The binder covers a patch of a Streptomyces acyltransferase domain-containing protein made up of a strand near the start of the chain, nearby helices and several loops.

Target sequence: MEPSVVVGHSQGEIAAACVAGGLSLEDGARVVALRSRLVLERLAGHGGMMSVSLPVERAEQLLAEYAGRVSAAAVNSPGSVVVAGDPDALDELQAVCEADGVRARRVAVDYASHTAHVEAIEAELLEALAPVKPQSGTVPFYSSATGGFIDTATMDAGYWYRNLRGRVGFEPAVRALLDHGAGCFLEMSPHPVLTMAVE

Starting binder, a 78-residue minibinder: GIDRLVERFRRNGIEVVKSSEEEYTYRVKVRVDLDSLDTIMEIVQDFQEEEGLSPGDSIMIFYLVDGELYMNIILIKR

Here is the predicted structure of the unmutated complex.
Amino acid sequence: MEPSVVVGHSQGEIAAACVAGGLSLEDGARVVALRSRLVLERLAGHGGMMSVSLPVERAEQLLAEYAGRVSAAAVNSPGSVVVAGDPDALDELQAVCEADGVRARRVAVDYASHTAHVEAIEAELLEALAPVKPQSGTVPFYSSATGGFIDTATMDAGYWYRNLRGRVGFEPAVRALLDHGAGCFLEMSPHPVLTMAVE
Amino acid sequence: GIDRLVERFRRNGIEVVKSSEEEYTYRVKVRVDLDSLDTIMEIVQDFQEEEGLSPGDSIMIFYLVDGELYMNIILIKR
């Protein structure tokens, strides 16, 4: 059975774009390699990430006291978020969560993707990925970075920067797909209607 | 390995459609709904920690068929 919709999670969007036909394997490999190199060279050692067993709304209330130091990086499921930011702030937050009986577990990384930390490499990333040539794919792509269906031809360097910088909306993507089903896909996506008009 | 991942999914009421362990990957396909998503993501996270993998070592691809959502989970081995 061919997939009817492709959704990726964070870096997994690069592979999902290749599956959808939006990126060549060469360009997919280019995005992975150059982006990972910049993260390792510029961001590693300066951040961290932590999973917290709370709904995003409750996690954001808790994070209000950590504004600028910790933010919600990924919404993975109704009761779980990943937060990311400064290592010391994550340690403080972990202690608070544990005192309240909330499960909070550090992820084994030392950088803070999906946070303001990523802004430090924006110019370099855009330059490195400028040669990437995305194209329209053959399978509908729902972006967990933008929260909707997109034409994979728009997945230029700016997209891969926003994918790294912005919050991963994985649970909202799952919810949207479940709430609307395959039959409602055409009603939600502007592409099928516009594509049909372009004969 | 992969047998332990599959057993945990099934023990928690998660329908496993297929699974395989290859030289460089763990692969499992499960049915997903919002009630099971917390459990699925927790099981994957626990397995990744046990196997020494990171979140960046995972690919998730979805199949939406007749209103049913299936998730293909691919975990890259180190």

All structures and changes in binding are computed predictions, unconfirmed by measurement. Mutations are always in the binder, and each mutant is built on and compared with the current lead, initially the starting design.

## Tyr37 and Ile69

Leu37, in the binder's second helix, rests against the target's Ser77, Pro78, Glu171 and Val174. Leu69, in its fourth strand, meets the target's Val174, Leu177 and Leu178. What do Leu37→Tyr and Leu69→Ile do together?

The mutant ranks worse. No reliable pose emerges, leaving the cause unclear.

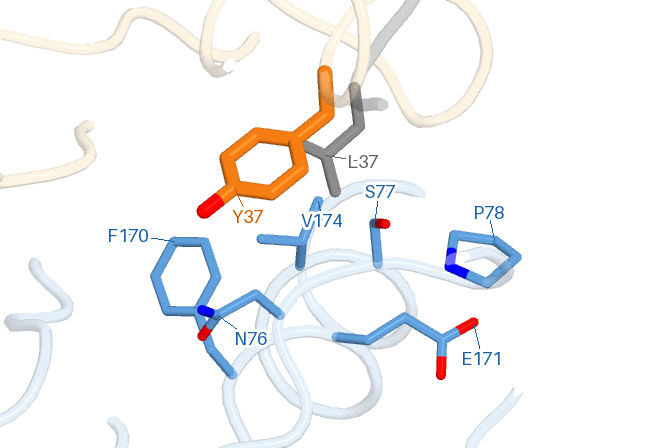
Leu37→Tyr near the target's Ser77, Pro78, Glu171 and Val174, with the old side chain gray, the new one orange and target residues blue. Each close-up shows one of several predicted models, with close polar atoms joined by dashes; some don't hold up in repeat predictions, and the text doesn't count them.

## Phe37 and Val69

How do Leu37→Phe and Leu69→Val fare at those same sites?

This pair is computed to be unfavorable, again without a dependable pose. A ring may crowd position 37, or branching near the backbone may fit poorly at 69.

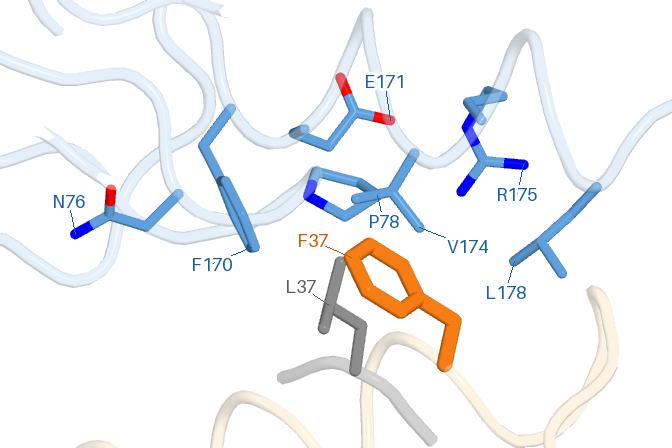
Leu37→Phe near the target's Pro78, Glu171 and Val174.

## Arg34

Leu34, in the second helix, lies against the target's Arg175. What follows from Leu34→Arg?

It ranks better and becomes the current lead. Arginine packs against the target's Leu178, hydrogen-bonds to its backbone and forms a salt bridge with Asp179. Its long, charged side chain probably suits this mixed surface.

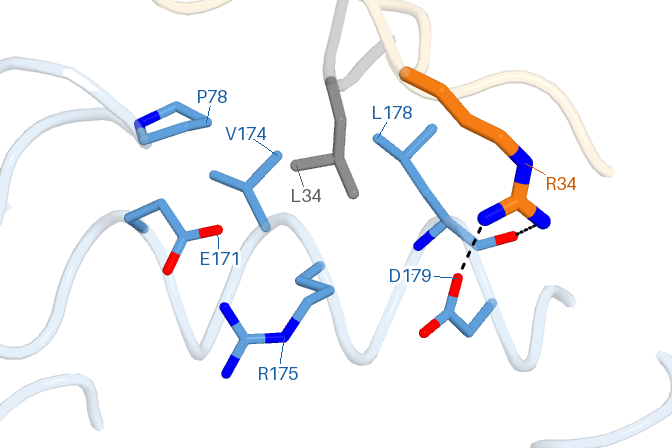
Leu34→Arg with the target's Arg175, Leu178 and Asp179.

## Pro57

Asp57 sits in a loop with no lasting target contact. Does Asp57→Pro matter?

The ranking is about level, and the current lead stays. Proline only grazes the target's Gln11, apparently adding little.

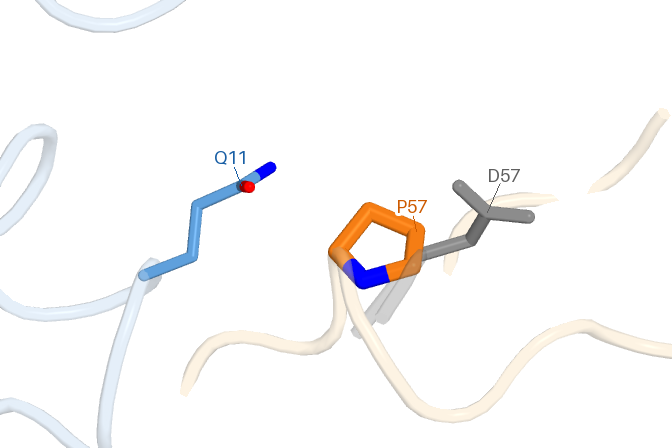
Asp57→Pro with the target's Gln11.

## Phe41

Met41, in the second helix, leans on the target's Asn76. What does Met41→Phe bring?

The mutation is computed to be unfavorable. The ring adds contacts with the target's His9 and Phe170, but the binder's Gln45 loses its hydrogen bond to Arg105, and packing shifts elsewhere. In these surroundings, the rigid ring may disturb its neighbors.

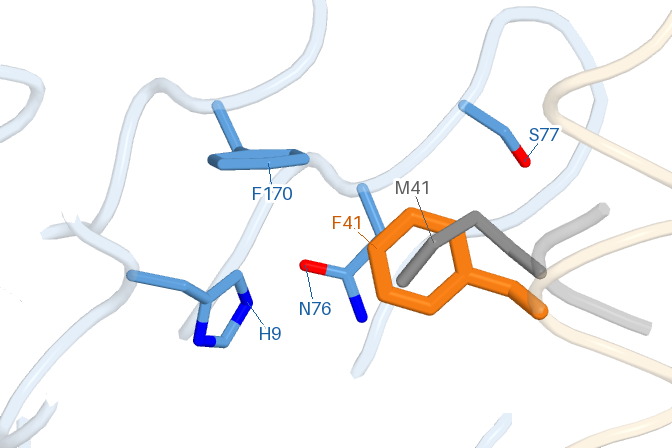
Met41→Phe with the target's His9, Asn76 and Phe170.

## Phe41 and Tyr65

Val65, in the third strand, touches the target's Glu2. What if Val65→Tyr accompanies Met41→Phe, beside the target's Asn76?

The mutant ranks far worse. Phe41 meets the target's Asn76, Phe170 and Val174, while Tyr65 only brushes Met1. The binder's Gln45 again loses its bond to Arg105, and its Met71 leaves Phe170. Tyrosine seems to offer no compensation here.

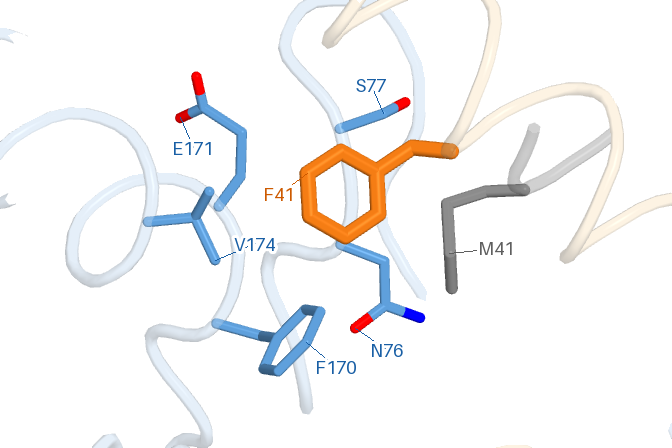
Met41→Phe with the target's Asn76, Phe170 and Val174.

## Arg59

Ile59, in the third strand, lightly touches the target's Gly12 and Ala15. How does Ile59→Arg compare?

It ranks worse. Arginine reaches the target's Val198 but gains no salt bridge, so its charge may be poorly accommodated among nonpolar neighbors.

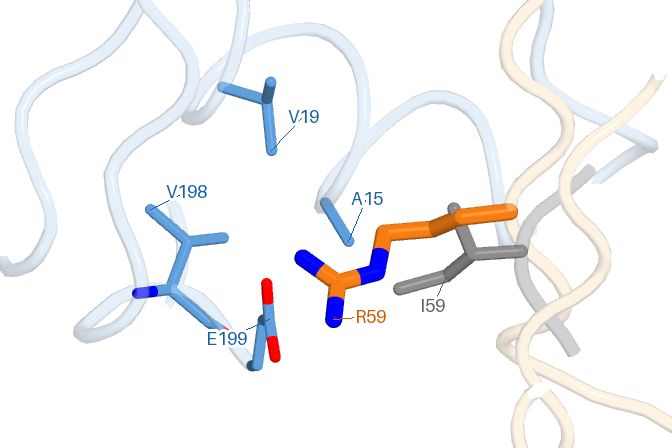
Ile59→Arg with the target's Ala15, Val19 and Val198, the old binder overlaid on the new pose.

## Leu45 and Phe63

Gln45, in the second helix, hydrogen-bonds to the target's Ser51 and Arg105 and packs against the latter. Tyr63, in the third strand, skims the target's Ser4, Val5 and Val6. What comes of Gln45→Leu with Tyr63→Phe?

The pair is computed to be favorable, and both mutations enter the current lead. Leucine keeps the Arg105 packing, while phenylalanine settles against the target's Pro3, Val6 and Val19. The binder's Ser54 and Ser58 gain hydrogen bonds to Ala108 and Gln11, respectively. Better nonpolar fit may outweigh the lost bonds, though neither mutation is tested alone.

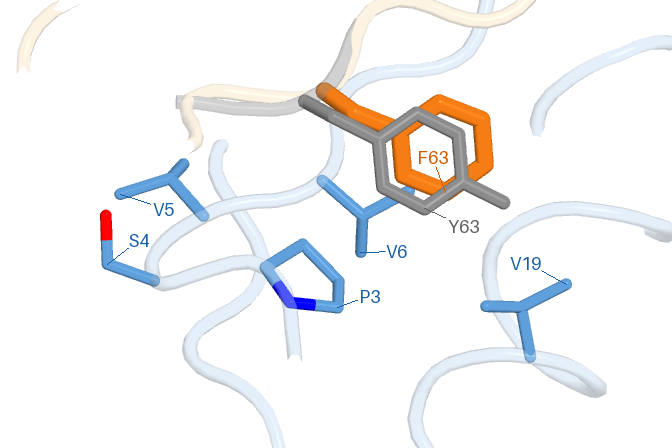
Tyr63→Phe with the target's Pro3, Val6 and Val19.

## Pro33 and Arg37

Asp33, in a loop, just reaches the target's Leu178, while Leu37 packs between Pro78 and Val174. What happens with Asp33→Pro and Leu37→Arg?

The mutant ranks far worse, and its pose is uncertain. Either a stiffened loop or a charge in leucine's place could be responsible.

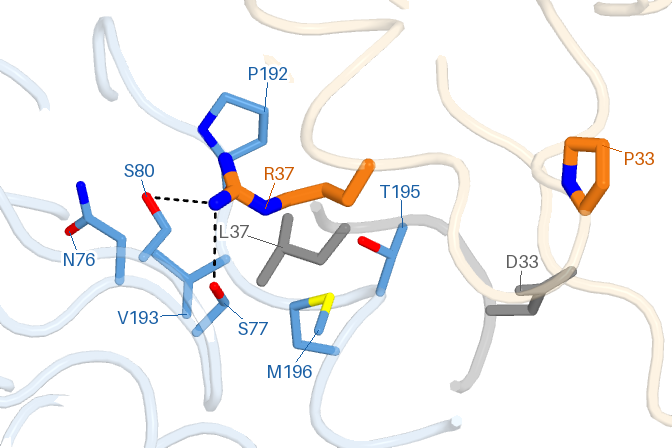
Leu37→Arg and Asp33→Pro near the target's Asn76, Ser77 and Pro192.

## Tyr45 and His63

Leu45 rests on the target's Arg105, and Phe63 on its Pro3, Val6 and Val19. Where do Leu45→Tyr and Phe63→His lead?

They are computed to be strongly unfavorable. Tyrosine only grazes the target's Asn76 and Val82, histidine only Pro3, and loop bonds to Ala108 and Gln11 disappear. These more polar replacements probably fit the two patches poorly, though their shares cannot be separated.

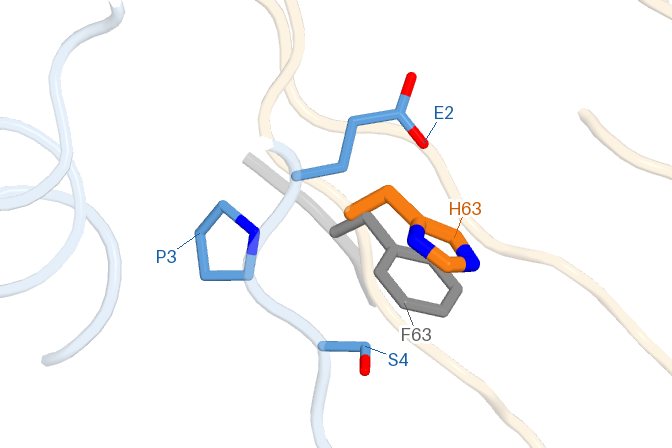
Phe63→His with the target's Glu2, Pro3 and Ser4, the old binder overlaid on the new pose.

## Pro58

The backbone of Ser58, in a loop, hydrogen-bonds to the target's Gln11. What is the effect of Ser58→Pro?

It ranks far worse. That bond disappears, as do those from the binder's Ser54 and Gly56, and proline makes only faint contact with the target's His9. Lacking an amide hydrogen and restricting the backbone, it likely disrupts the loop's fit.

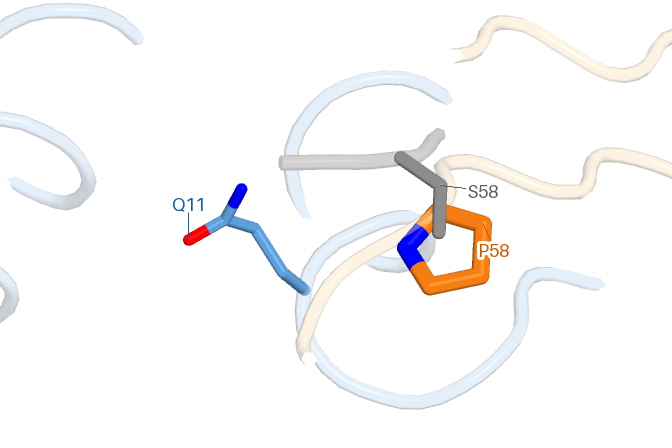
Ser58→Pro with the target's Gln11.

## Arg37 and Tyr64

Leu64, in the third strand, pairs its backbone with the target's Ser4 and Val5 and packs on Val5. How does Leu64→Tyr fare with Leu37→Arg, at the Pro78 and Val174 patch?

The combination is computed to be very unfavorable. Arg37 forms a salt bridge with the target's Glu171, but the binder shifts, and Tyr64 lies against Gly181 and Ala182 without the backbone pairing. The new contacts apparently cannot repay the lost alignment.

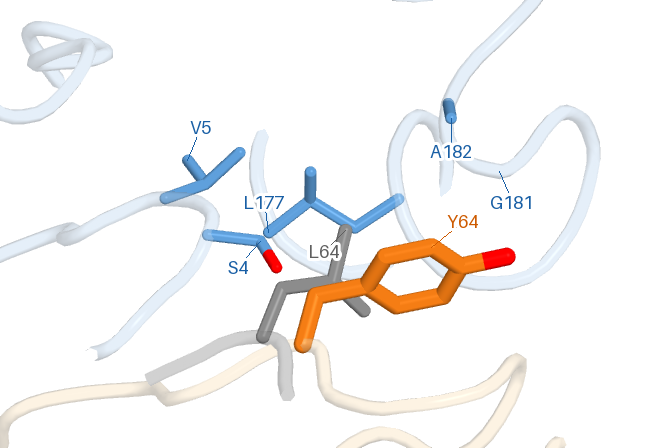
Leu64→Tyr with the target's Ser4, Val5, Gly181 and Ala182.

## Arg38

Asp38, in the second helix, hydrogen-bonds to the target's Ser77 and the backbone of Gly79. What does Asp38→Arg do?

This mutant ranks far worse. Arginine hardly reaches Gly79, and the binder's Glu42 loses its salt bridge to Arg103. The target loop seems to need a short hydrogen-bond acceptor, whereas arginine is a long donor.

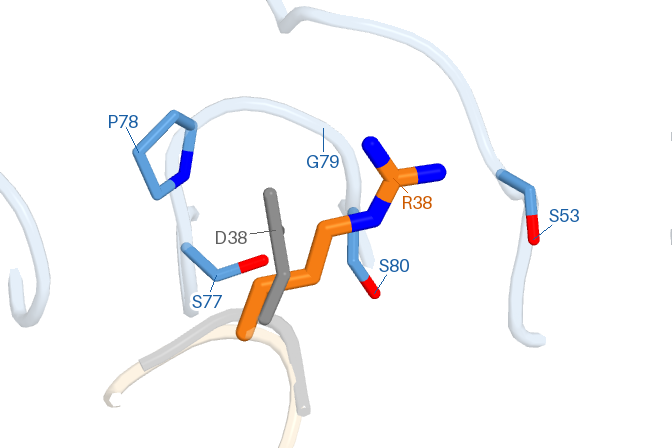
Asp38→Arg with the target's Ser77, Pro78 and Gly79.

## Ala62 and Tyr65

In the third strand, Phe62 pairs its backbone with the target's Val7 and packs against Val7, Phe170 and Val174. Val65 now touches the target's Met1 and Pro3. What results from Phe62→Ala with Val65→Tyr?

The mutant ranks far better and takes over as the current lead. Alanine keeps the backbone pairing and the Phe170 contact, tyrosine spans the target's Met1, Glu2 and Pro3, and the binder's Met41 gains Phe170. Removing the ring may relieve crowding. Still, neither mutation is isolated, and Tyr65 fared poorly alongside Phe41.

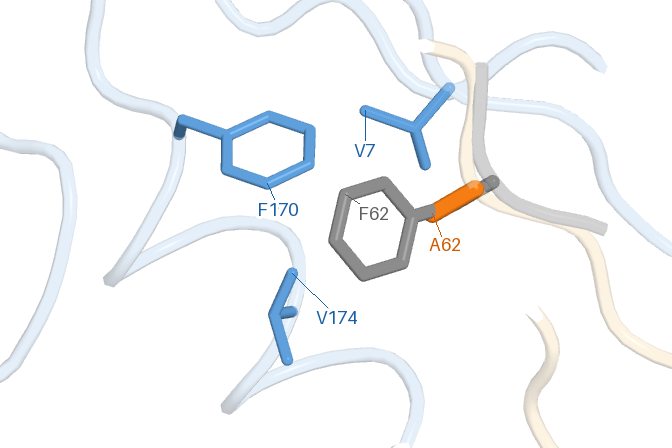
Phe62→Ala with the target's Val7, Phe170 and Val174.

## Asn37 and Tyr63

Leu37 still touches the target's Ser77, Pro78, Glu171 and Val174, and Phe63 its Pro3 and Val6. What about Leu37→Asn with Phe63→Tyr?

The pair is computed to be unfavorable. Asparagine hydrogen-bonds to the target's Glu171 and the Asn76 backbone but gives up Pro78 and Val174, while tyrosine keeps phenylalanine's contacts. Lost nonpolar packing is a plausible cause, though the added hydroxyl may contribute.

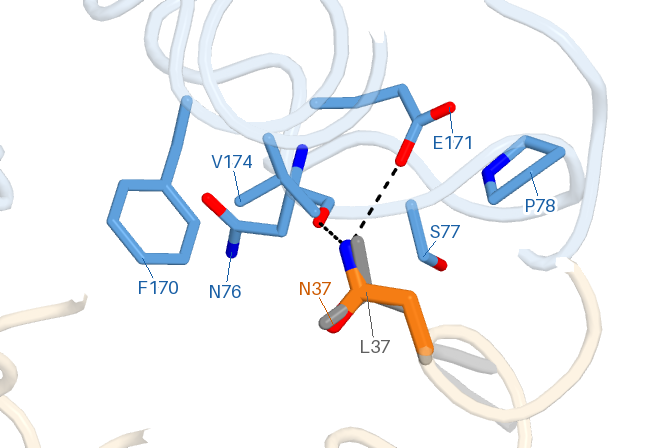
Leu37→Asn with the target's Asn76, Ser77 and Glu171.

## Phe76

The binder's Ile76, in its fourth strand, has no persistent target contact. Does Ile76→Phe change anything?

The ranking is essentially unchanged, and the current lead stands. Phenylalanine also stays clear of the target, which probably explains it.

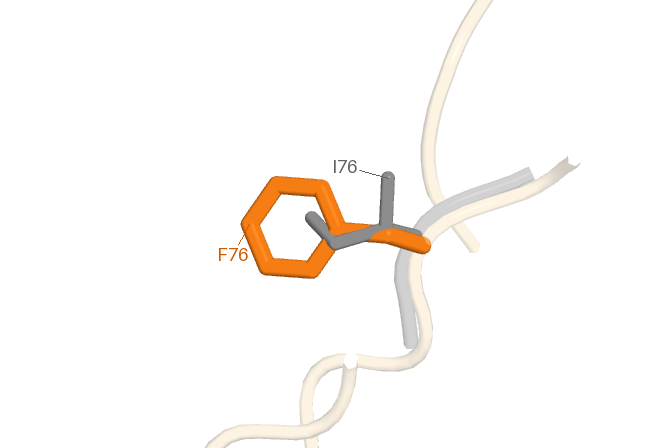
Ile76→Phe, with no target residue close enough to draw.

## Phe41 beside Ala62

Met41 now touches the target's Asn76 and Phe170. How does Met41→Phe behave in this setting?

It ranks about the same and is not kept. The ring adds the target's His9, while the binder's Pro55 gains Val109 and its Leu37 loses Pro78. Space freed by Ala62 may explain why phenylalanine is now tolerated, although other positions have changed too.

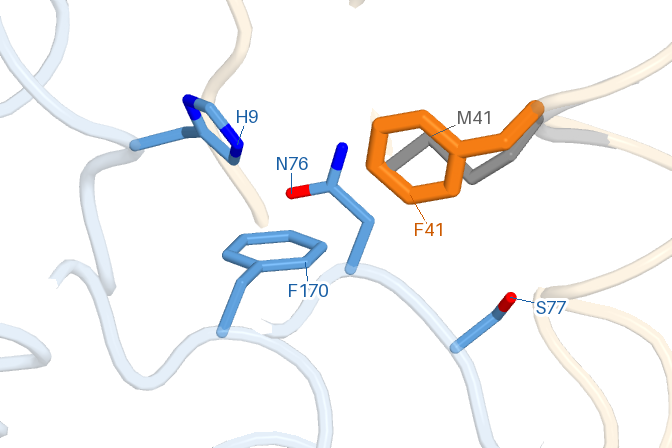
Met41→Phe with the target's His9, Asn76 and Phe170.

## What the target wants

The best design carries Leu34→Arg, Gln45→Leu, Phe62→Ala, Tyr63→Phe and Val65→Tyr. It ranks far better than the start, with a confidently predicted interface.

Final sequence: GIDRLVERFRRNGIEVVKSSEEEYTYRVKVRVDRDSLDTIMEIVLDFQEEEGLSPGDSIMIAFLYDGELYMNIILIKR

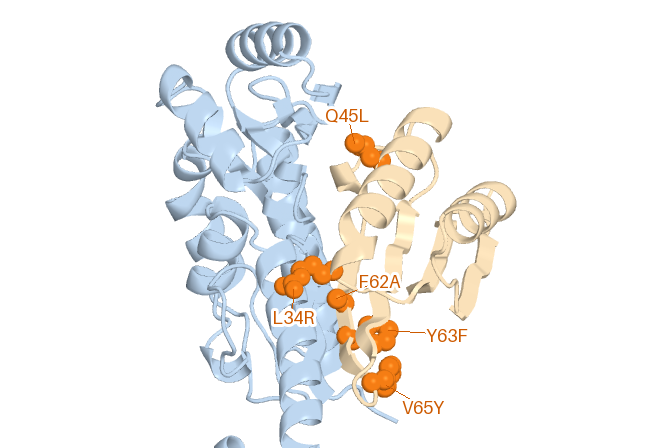
The final complex, with the target pale blue, the binder pale orange and side chains that differ from the start as orange spheres.

The predictions favor a binder strand whose positions 60, 62 and 64 pair with the target's backbone at His9, Val7, Val5 and Ser4. Small Ala62, nonpolar Phe63, Leu64 and aromatic Tyr65 suit it as a set. The preceding loop should keep its hydrogen bonds to the target's Gln11 and Ala108, while the binder's Leu69 and Met71 cover the nonpolar helix face from Phe170 to Leu178.

On the binder's helix, the predictions favor leucine at 37 and 45, flexible methionine at 41 and a short acceptor, aspartate, at 38. Acidic residues at 42, 46 and 49 meet the target's Arg103 and Arg105. Arginine is favored at 34, though only its Leu178 packing persists in the final model.

The predictions argue against proline at 58 and arginine at 38 or 59. Aromatic or polar replacements at 37 and tyrosine at 64 also look risky, although each is seen only with a second mutation. Extra contacts are not expected to help when they cost the strand pairing or loop bonds.